# A nanobody against an EfeO-type cupredoxin-like domain: design review

An exposed strand proline lies at the heart of this site, with a methionine on a nearby strand and loops around the edges. The target is an EfeO-type cupredoxin-like domain-containing protein from the Terrabacteria group, possibly a single domain of it, and the binder is a 126-residue nanobody. All structures and binding effects described here are computed, not measured.

Target sequence: MEETAENVAFTQTSLTAPAGQGFAIQFANKDSGTQHNIEIKKPDGSDAFKGEIFAGPGERTYSVPPLAAGTYPFVCTVHPTSMMGTLTVK

Starting nanobody: DVQLVESGGGLVQAGGSLRVSCAASGRTLSTATVGWFRQAPGKEREFVAAISWFFGNTYYADSVKGRFTISRDSAKNTVYLQMNSLKPEDTAVYYCAAGELLDPRRVYSEDFYDYWGQGTQVTVSS

The predicted pose of the binder on its target:
């Protein structure tokens, strides 16, 4: 699946993944000189996954381990008030 | 499905305070955004405040900043709007709304929200 950070925002705020299967996120950071990542939270507040933080422009492939079915908030660790979305695992 | 029921509306004198509540039932709100909108007679419905459920980020219309506070209670699956220093121009039907997504740029727009309550009347007398 793909995600992009641009203008200190995620271009996709709703992502879907299959339950019980690991998946890859192709993450593009288009913000030159600005650090971004993807951090996926479990509903209880703990981390399900935390991607490498890196400055744009560039790309990273995040390998997310299998997740149980449910809804998972995700955020940029560096910009947690302006960059967020929802991962639906089903 | 998410069902929203507002309560706590009523008549209050100018300068007074009132708290309205939005109780949600059905699915959990762990990734939701919950907002309050209001509509005065003969006017368009306008944004008042919103909160992202999981992260707790709050958003306010300029007209209510410093007077209104939005909050949530996870145990009761309820969102509150505390309205202080009320003015006659705050008189309106207050609607609770919920959207399934988290997007800080879209919380101000009605079309971001998927579920709406019936509204509760707030009347501020001079």
């Amino acid at each position: 699946m793909e995600e992009t950070a641009e203008n200190v925002a995620f271009t996709q705020t709703s992502l879907t993944a299959p339950a019980g299967q690991g998946f890859a996120i192709q993450f593009a950071n288009k913000d030159s000189g600005t650090q971004h990542n993807i951090e996926i939270k479990k509903p209880d507040g703990s981390d399900a996954f935390k991607g490498e933080i890196f400055a744009g422009p560039g790309e990273r492939t995040y390998s997310v381990p299998p997740l149980a079915a449910g809804t998972y908030p995700f955020v940029c660790t560096v910009h947690p008030t302006s960059m967020m979305g929802t991962l639906t695992v089903k | 499905d998410v069902q929203l029921v507002e309560s706590g509306g009523g008549l209050v004198q100018a300068g007074g305070s009132l708290r309205v509540s939005c109780a949600a039932s059905g699915r959990t709100l762990s990734t939701a955004t919950v907002g309050w909108f209001r509509q005065a007679p003969g006017k368009e419905r306008e944004f008042v405040a919103a909160i992202s459920w999981f992260f707790g980020n709050t958003y306010y219309a300029d007209s209510v900043k410093g007077r209104f506070t939005i909050s949530r209670d996870s145990a009761k699956n309820t969102v509150y709007l505390q309205m202080n220093s009320l003015k006659p121009e705050d008189t309106a039907v207050y609607y609770c709304a919920a959207g399934e997504l988290l997007d800080p740029r879209r919380v101000y727009s009605e079309d971001f929200y998927d579920y709406w309550g019936q509204g509760t009347q707030v009347t501020v007398s001079s």

Numbering is sequential along each chain and follows no antibody scheme. Initially, the binder's Thr31 (CDR1), Phe54 and Phe55 (CDR2) and Leu102 (CDR3) converge on that proline, target Pro73. Each step mutates the parent sequence, meaning the best design so far, and is compared with it.

## Step 1: p.Ser30Lys and p.Ser52Phe

Binder Ser30 in CDR1 grazes target Thr71 and Pro73, while Ser52 in CDR2 has no steady contact. In this variant, the binder's predicted hold on the target is much stronger, and both mutations are carried forward.

Lys30 brushes target Pro43 and Phe52 packs against target Met84, although binder Asn57 loses its contact with target Thr81. An aromatic ring covering a methionine is a plausible source of the gain, but neither mutation is tested alone.

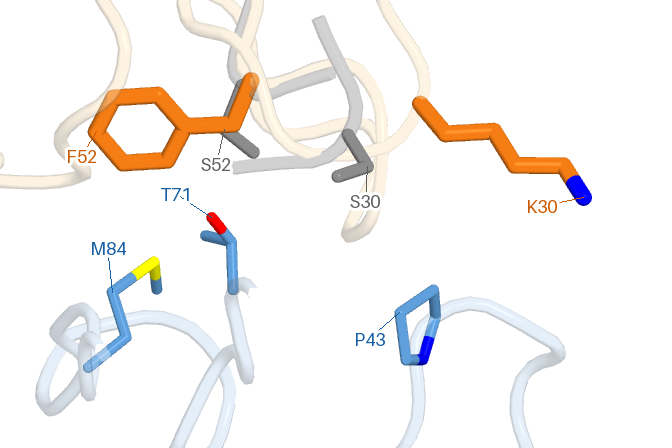
Close-up of p.Ser30Lys and p.Ser52Phe, with old side chains gray, new ones orange, and target Pro43, Thr71 and Met84 blue. The close-ups each come from a single predicted structure, whose polar contacts are dashed; some don't hold up in repeat predictions, and the text doesn't count them.

## Step 2: p.Phe54Tyr and p.Arg105Met

Binder Phe54 nestles among target Lys41, Pro43, Gly45 and Pro73, and Arg105 in CDR3 skims target Ala9 and Phe10. The predicted change in binding is a large decrease, so the parent sequence stays.

The variant has no reliable bound model. The added hydroxyl may be hard to accommodate around position 54, though losing the arginine could also matter.

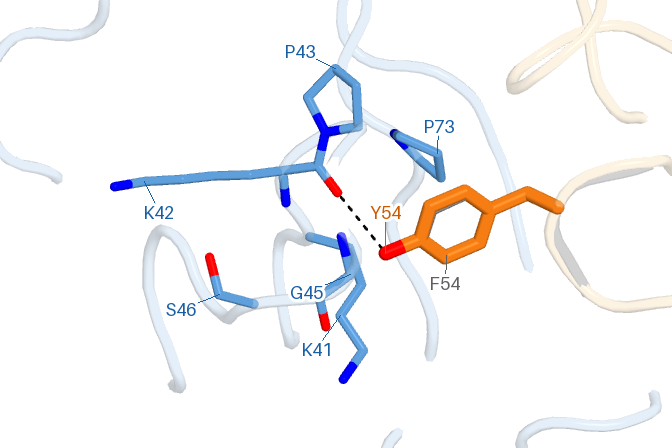
Close-up of p.Phe54Tyr with target Lys41, Pro43, Gly45 and Pro73.

## Step 3: p.Leu102Asn and p.Pro104Thr

In CDR3, Leu102 lies against target Gly85 and makes a backbone hydrogen bond to target Thr86, while Pro104 rests on target Met84. The binder bearing these mutations is predicted to engage far less tightly than the parent sequence, and is set aside.

Its position on the target is uncertain. Both replacements are more polar, which probably suits this nonpolar patch poorly.

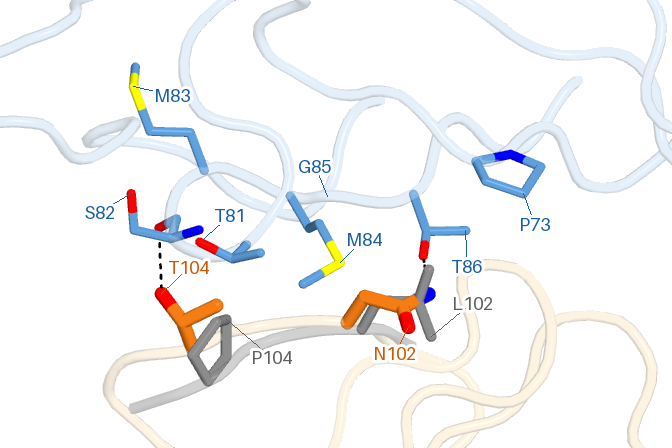
Close-up of p.Leu102Asn and p.Pro104Thr with target Pro73, Met84, Gly85 and Thr86.

## Step 4: p.Thr28Ser and p.Trp53Phe

Neither Thr28 in CDR1 nor Trp53 in CDR2 touches the target consistently. In this variant, the modelled hold is stronger, and both mutations join the parent sequence.

Ser28 and Phe53 make no steady contact either, so the contacts do not explain the gain.

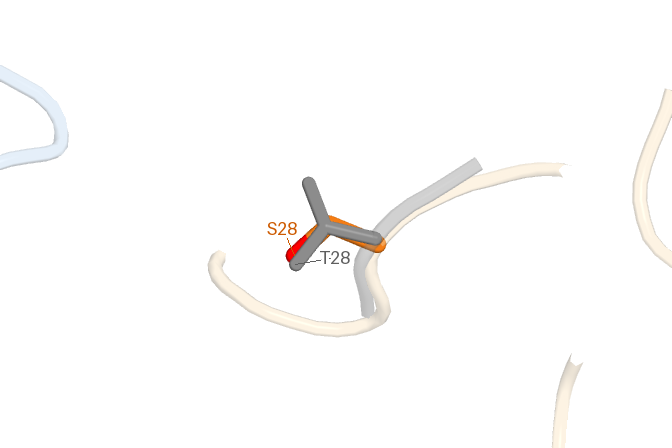
Close-up of p.Thr28Ser, with no target residue near enough to draw.

## Step 5: p.Phe52Ser and p.Leu102Phe

Binder Phe52 covers target Met84, and Leu102 now lies on target Pro73 and Gly85, keeping its backbone bond to Thr86. Computed binding shows a large decrease, and neither mutation is kept.

No dependable pose emerges. The reversion removes the ring over the methionine, and phenylalanine may be too bulky at 102; either could account for the loss.

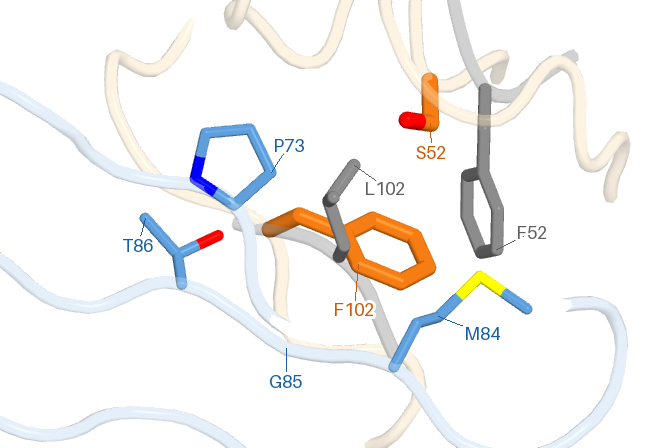
Close-up of p.Phe52Ser and p.Leu102Phe with target Pro73, Met84, Gly85 and Thr86.

## Step 6: p.Leu102Phe and p.Asp103Gly

Binder Leu102 contacts target Pro73, Gly85 and Thr86, while its neighbor Asp103 packs against target Thr13 and hydrogen-bonds to it. This binder is expected to engage far less tightly than the parent sequence, which stands.

The complex cannot be modelled with confidence, even with Phe52 present. Crowding at 102 is again possible, but glycine also removes a hydrogen-bonding side chain and may loosen the loop.

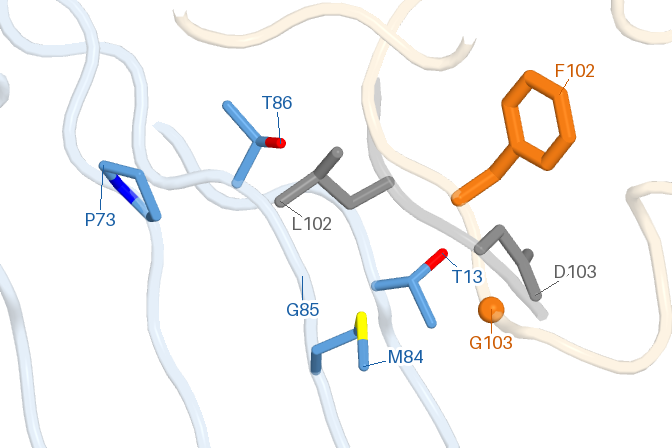
Close-up of p.Leu102Phe and p.Asp103Gly with target Thr13, Pro73, Gly85 and Thr86.

## Step 7: p.Lys30Ser and p.Thr31Val

In CDR1, Lys30 brushes target Pro43, and Thr31 sits against target Thr71 and Pro73. In this variant, the predicted hold is weaker, so both mutations are dropped.

Ser30 has no steady contact, whereas Val31 keeps the threonine's partners and adds target Pro43. That extra packing apparently fails to offset losing the lysine's reach, the threonine's hydroxyl, or both.

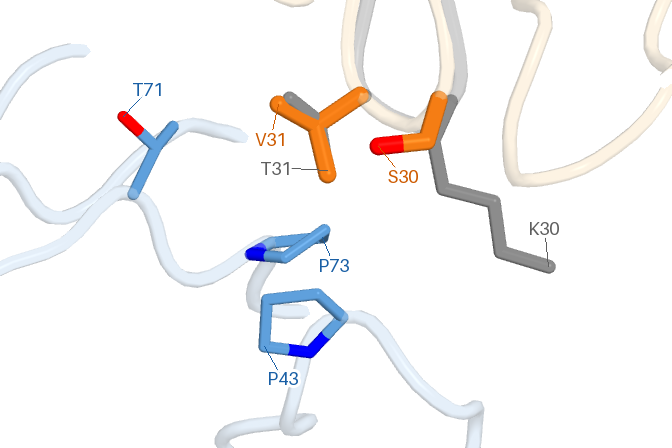
Close-up of p.Lys30Ser and p.Thr31Val with target Pro43, Thr71 and Pro73.

## Step 8: p.Thr31Ala and p.Leu102Tyr

Binder Thr31 and Leu102 share target Pro73, the former also meeting Thr71 and the latter Gly85 and Thr86. The predicted change in binding is a steep decrease, and the parent sequence remains.

No trustworthy placement is found. Alanine probably gives up packing, while tyrosine may overfill the space that leucine occupies.

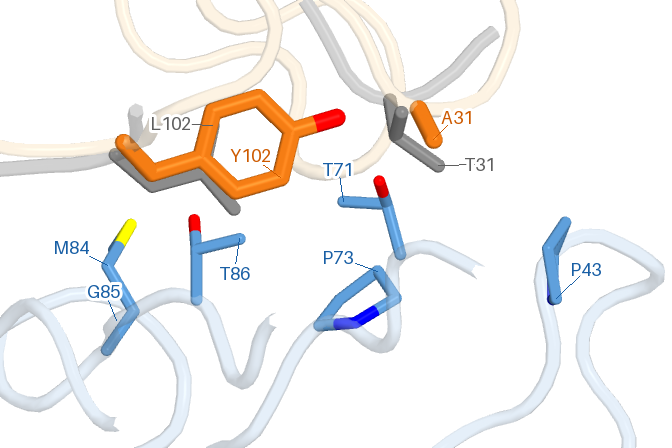
Close-up of p.Thr31Ala and p.Leu102Tyr with target Thr71, Pro73, Gly85 and Thr86.

## Step 9: p.Lys30Ser and p.Leu101Lys

Binder Lys30 lightly touches target Pro43, and Leu101 in CDR3 packs against target Ser14 and Thr86. The binder bearing this pair is modelled as engaging less tightly than the parent sequence, and is not retained.

Ser30 again lacks a steady contact, and Lys101 only grazes the leucine's partners. A charged, flexible chain may prefer solvent to this surface, although the reversion shared with step 7 could also explain the result.

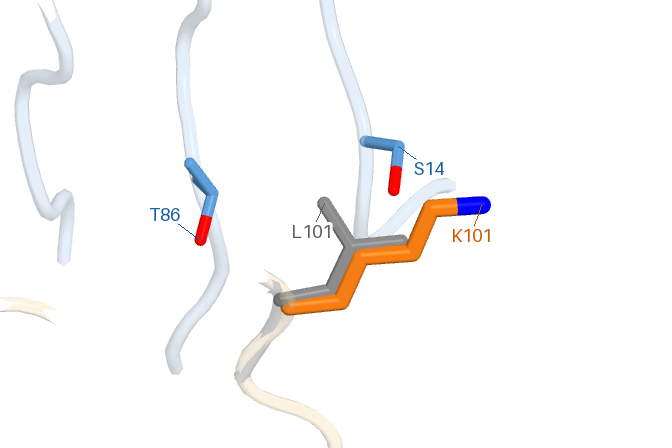
Close-up of p.Leu101Lys with target Ser14 and Thr86.

## Step 10: p.Phe54Glu and p.Leu101Asn

Binder Phe54 lies between the target's Lys41–Gly45 segment and Pro73, while Leu101 covers target Ser14 and Thr86. In this variant, the computed hold is much weaker, and the parent sequence is kept.

The binding pose is unresolved. Exchanging hydrophobic side chains for charged or polar ones probably sacrifices packing and makes it costlier to shed water at the interface.

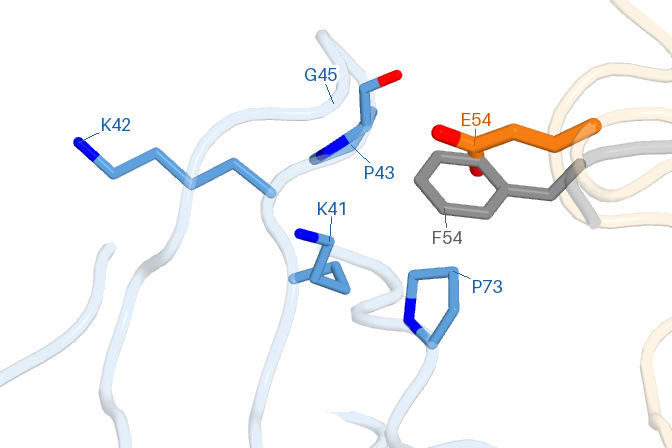
Close-up of p.Phe54Glu, laid onto the earlier design's pose, with target Lys41, Pro43, Gly45 and Pro73.

## Step 11: p.Glu100Met and p.Leu102Ile

In CDR3, Glu100 just reaches target Thr86, while Leu102 rests on target Pro73 and Gly85 with its backbone bond to Thr86. The predicted change in binding is an increase, and both mutations enter the parent sequence.

Met100 still only skims Thr86. Ile102 keeps the leucine's contacts and adds target Met84, while packing is lost between binder Leu101 and target Ser14, and between binder Pro104 and Met84. Isoleucine branches closer to the backbone and may fit the strand better, but removing the charge at 100 could also contribute.

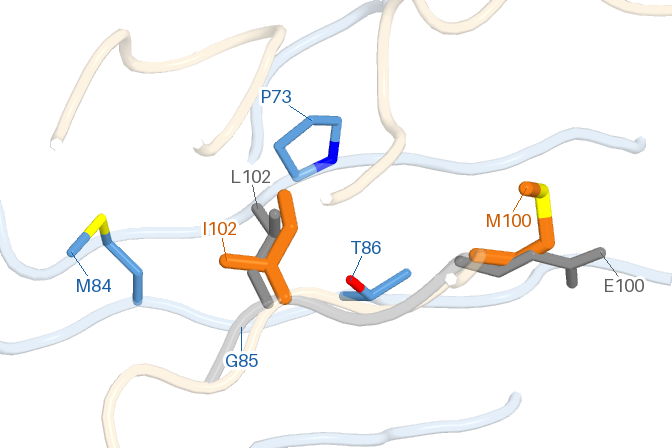
Close-up of p.Glu100Met and p.Leu102Ile with target Pro73, Met84, Gly85 and Thr86.

## Step 12: p.Phe54Arg and p.Pro104Tyr

Binder Phe54 still meets target Lys41, Pro43, Gly45 and Pro73, while Pro104 now only grazes target Ser82 and Met84. This binder is predicted to engage far less tightly than the parent sequence, and is discarded.

Its contacts cannot be assigned reliably. Arginine would bring positive charge near target Lys41, and replacing proline may disturb the shape of CDR3.

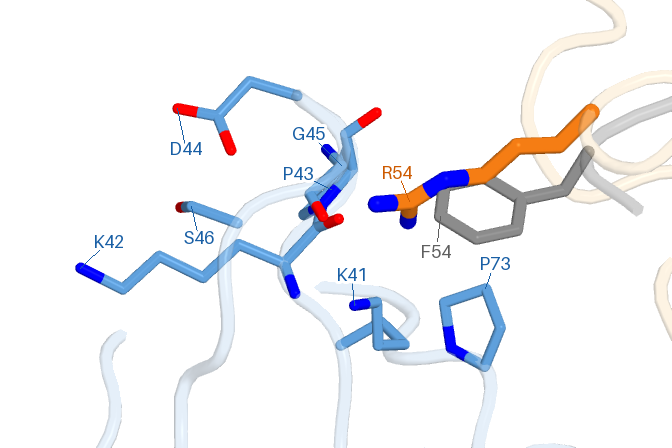
Close-up of p.Phe54Arg, laid onto the earlier design's pose, with target Lys41, Pro43, Asp44 and Pro73.

## Step 13: p.Phe52Tyr and p.Ile102Val

Binder Phe52 and Ile102 both press on target Met84, with Ile102 also contacting target Pro73, Gly85 and Thr86. In this variant, the expected hold is much weaker, so neither mutation is adopted.

Tyr52 still covers Met84. Val102 keeps Met84 and Gly85 but loses Pro73 and the backbone bond to Thr86. Elsewhere, binder Thr31 and Pro104 gain packing on target Thr71 and Met84 respectively, while binder Lys30 loses packing on target Pro43. Valine may be too short to span the patch, though the new hydroxyl at 52 could carry its own cost.

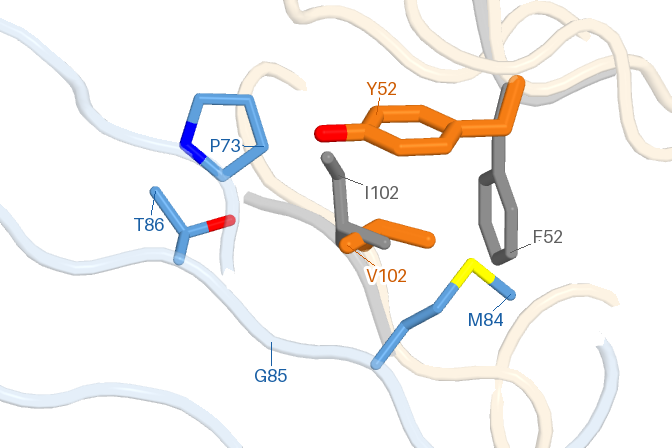
Close-up of p.Phe52Tyr and p.Ile102Val with target Pro73, Met84, Gly85 and Thr86.

## Step 14: p.Thr31Phe and p.Pro104Asp

Binder Thr31 rests on target Pro73, and Pro104 skims target Ser82 and Met84. Modelled binding shows a large decrease, leaving the parent sequence in place.

There is no convincing bound arrangement. A ring at 31 may crowd the target's proline, while aspartate at 104 would put a charge beside its methionine.

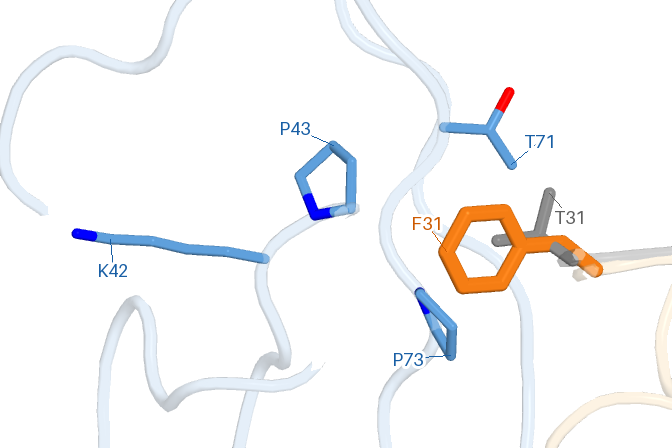
Close-up of p.Thr31Phe with target Lys42, Pro43, Thr71 and Pro73.

## Step 15: p.Asp103Tyr and p.Arg105Ser

Binder Asp103 packs against and hydrogen-bonds to target Thr13, and Arg105 brushes target Phe10, Thr11 and Thr13. The binder bearing these mutations is predicted to engage far less tightly than the parent sequence, which is retained.

Tyr103 still lies against Thr13 but makes no hydrogen bond, and Ser105 has no steady contact. Packing alone may be insufficient at this polar edge, although the arginine's share of the effect is unknown.

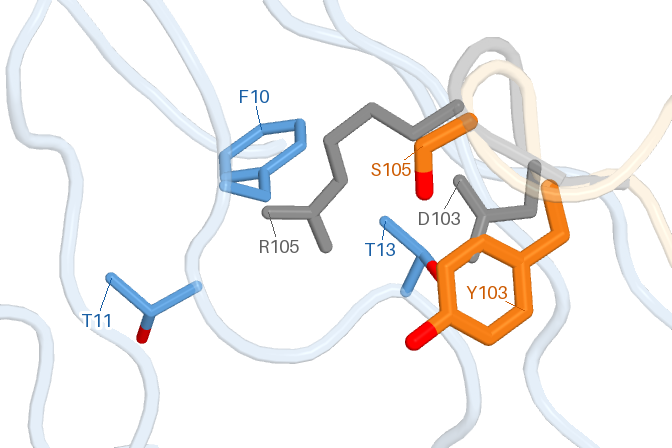
Close-up of p.Asp103Tyr and p.Arg105Ser with target Phe10, Thr11 and Thr13.

## Step 16: p.Phe54Trp and p.Ile102Tyr

Binder Phe54 bridges target Pro73 and the Lys41–Gly45 segment, while Ile102 bridges Pro73 and the target's Met84–Thr86 strand. In this variant, the predicted hold is much weaker, and both mutations are dropped.

The model gives no reliable pose. Both side chains grow, so overfilling one or both spaces is a reasonable inference.

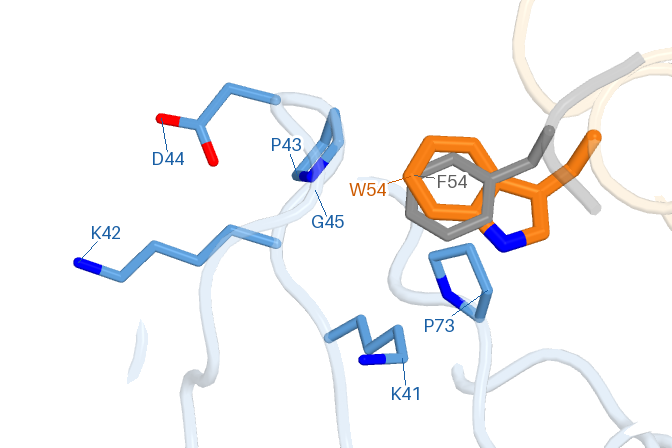
Close-up of p.Phe54Trp with target Lys41, Pro43, Gly45 and Pro73.

## Step 17: p.Phe54Glu and p.Asn57Ile

In CDR2, Phe54 sits among target Lys41, Pro43, Gly45 and Pro73, and Asn57 now leans on target Met84. The computed change in binding is a large decrease, so the parent sequence stays.

The binder cannot be placed with confidence. As in step 10, any attraction between glutamate and nearby target lysines seems unable to compensate for what is lost, though the effect of Ile57 cannot be separated.

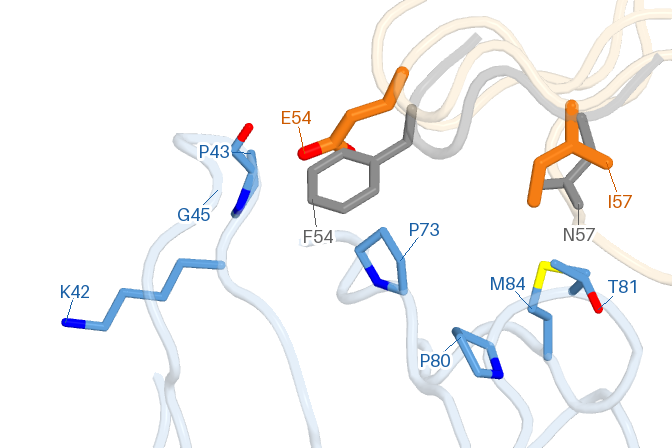
Close-up of p.Phe54Glu and p.Asn57Ile, laid onto the earlier design's pose, with target Pro43, Pro73, Thr81 and Met84.

## Step 18: p.Lys30Val and p.Phe54Ala

Binder Lys30 now packs against target Pro43 and hydrogen-bonds to its backbone, while Phe54 contacts target Lys41, Pro43, Gly45 and Pro73. This binder is expected to engage far less tightly than the parent sequence, and is not kept.

No clear pose results. Valine has no side-chain hydrogen-bond donor and alanine leaves the ring's space empty, so both probably loosen the grip on the same target loop.

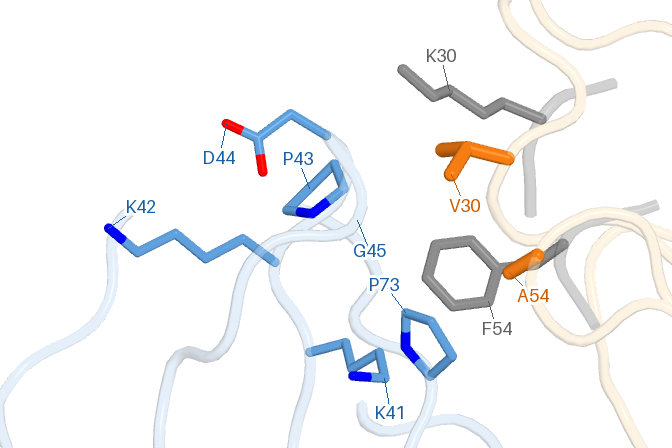
Close-up of p.Lys30Val and p.Phe54Ala with target Lys41, Pro43, Gly45 and Pro73.

## The resulting design

The best design overall comes from step 11 and carries p.Thr28Ser, p.Ser30Lys, p.Ser52Phe, p.Trp53Phe, p.Glu100Met and p.Leu102Ile. Its interface is modelled with confidence, and its predicted binding is far better than the starting nanobody's.

Final sequence: DVQLVESGGGLVQAGGSLRVSCAASGRSLKTATVGWFRQAPGKEREFVAAIFFFFGNTYYADSVKGRFTISRDSAKNTVYLQMNSLKPEDTAVYYCAAGMLIDPRRVYSEDFYDYWGQGTQVTVSS

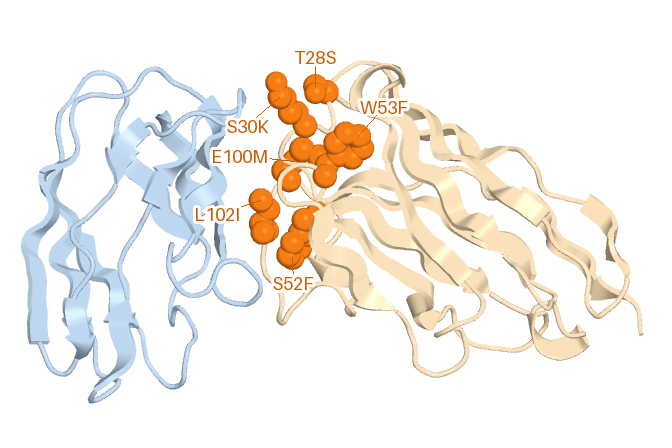
The whole final complex, with the target pale blue, the binder pale orange and side chains that differ from the start as orange spheres.

## What this target wants from a binder

The predictions favor closely fitted hydrophobic cover over target Pro73 and Met84. Binder position 54 does best as phenylalanine, and 102 as a medium aliphatic residue, isoleucine or leucine, with its backbone bond to target Thr86 intact. Binder Phe52 and Asn57 cover Met84, while Phe55, never varied, spans target Pro73, Val75 and Met84.

At the rim, the predictions favor a lysine at binder position 30 reaching the backbone of target Pro43, a compact threonine at 31, a leucine at 101 against target Thr86, and an aspartate at 103 hydrogen-bonded to target Thr13.

They disfavor charged, smaller or larger residues at 54, even tyrosine; aromatic, polar or shorter residues at 102; polar residues at 101; and replacement of binder Pro104. Because every step pairs mutations, these preferences are inferences, best supported at 54 and 102, where the pattern recurs with different partners.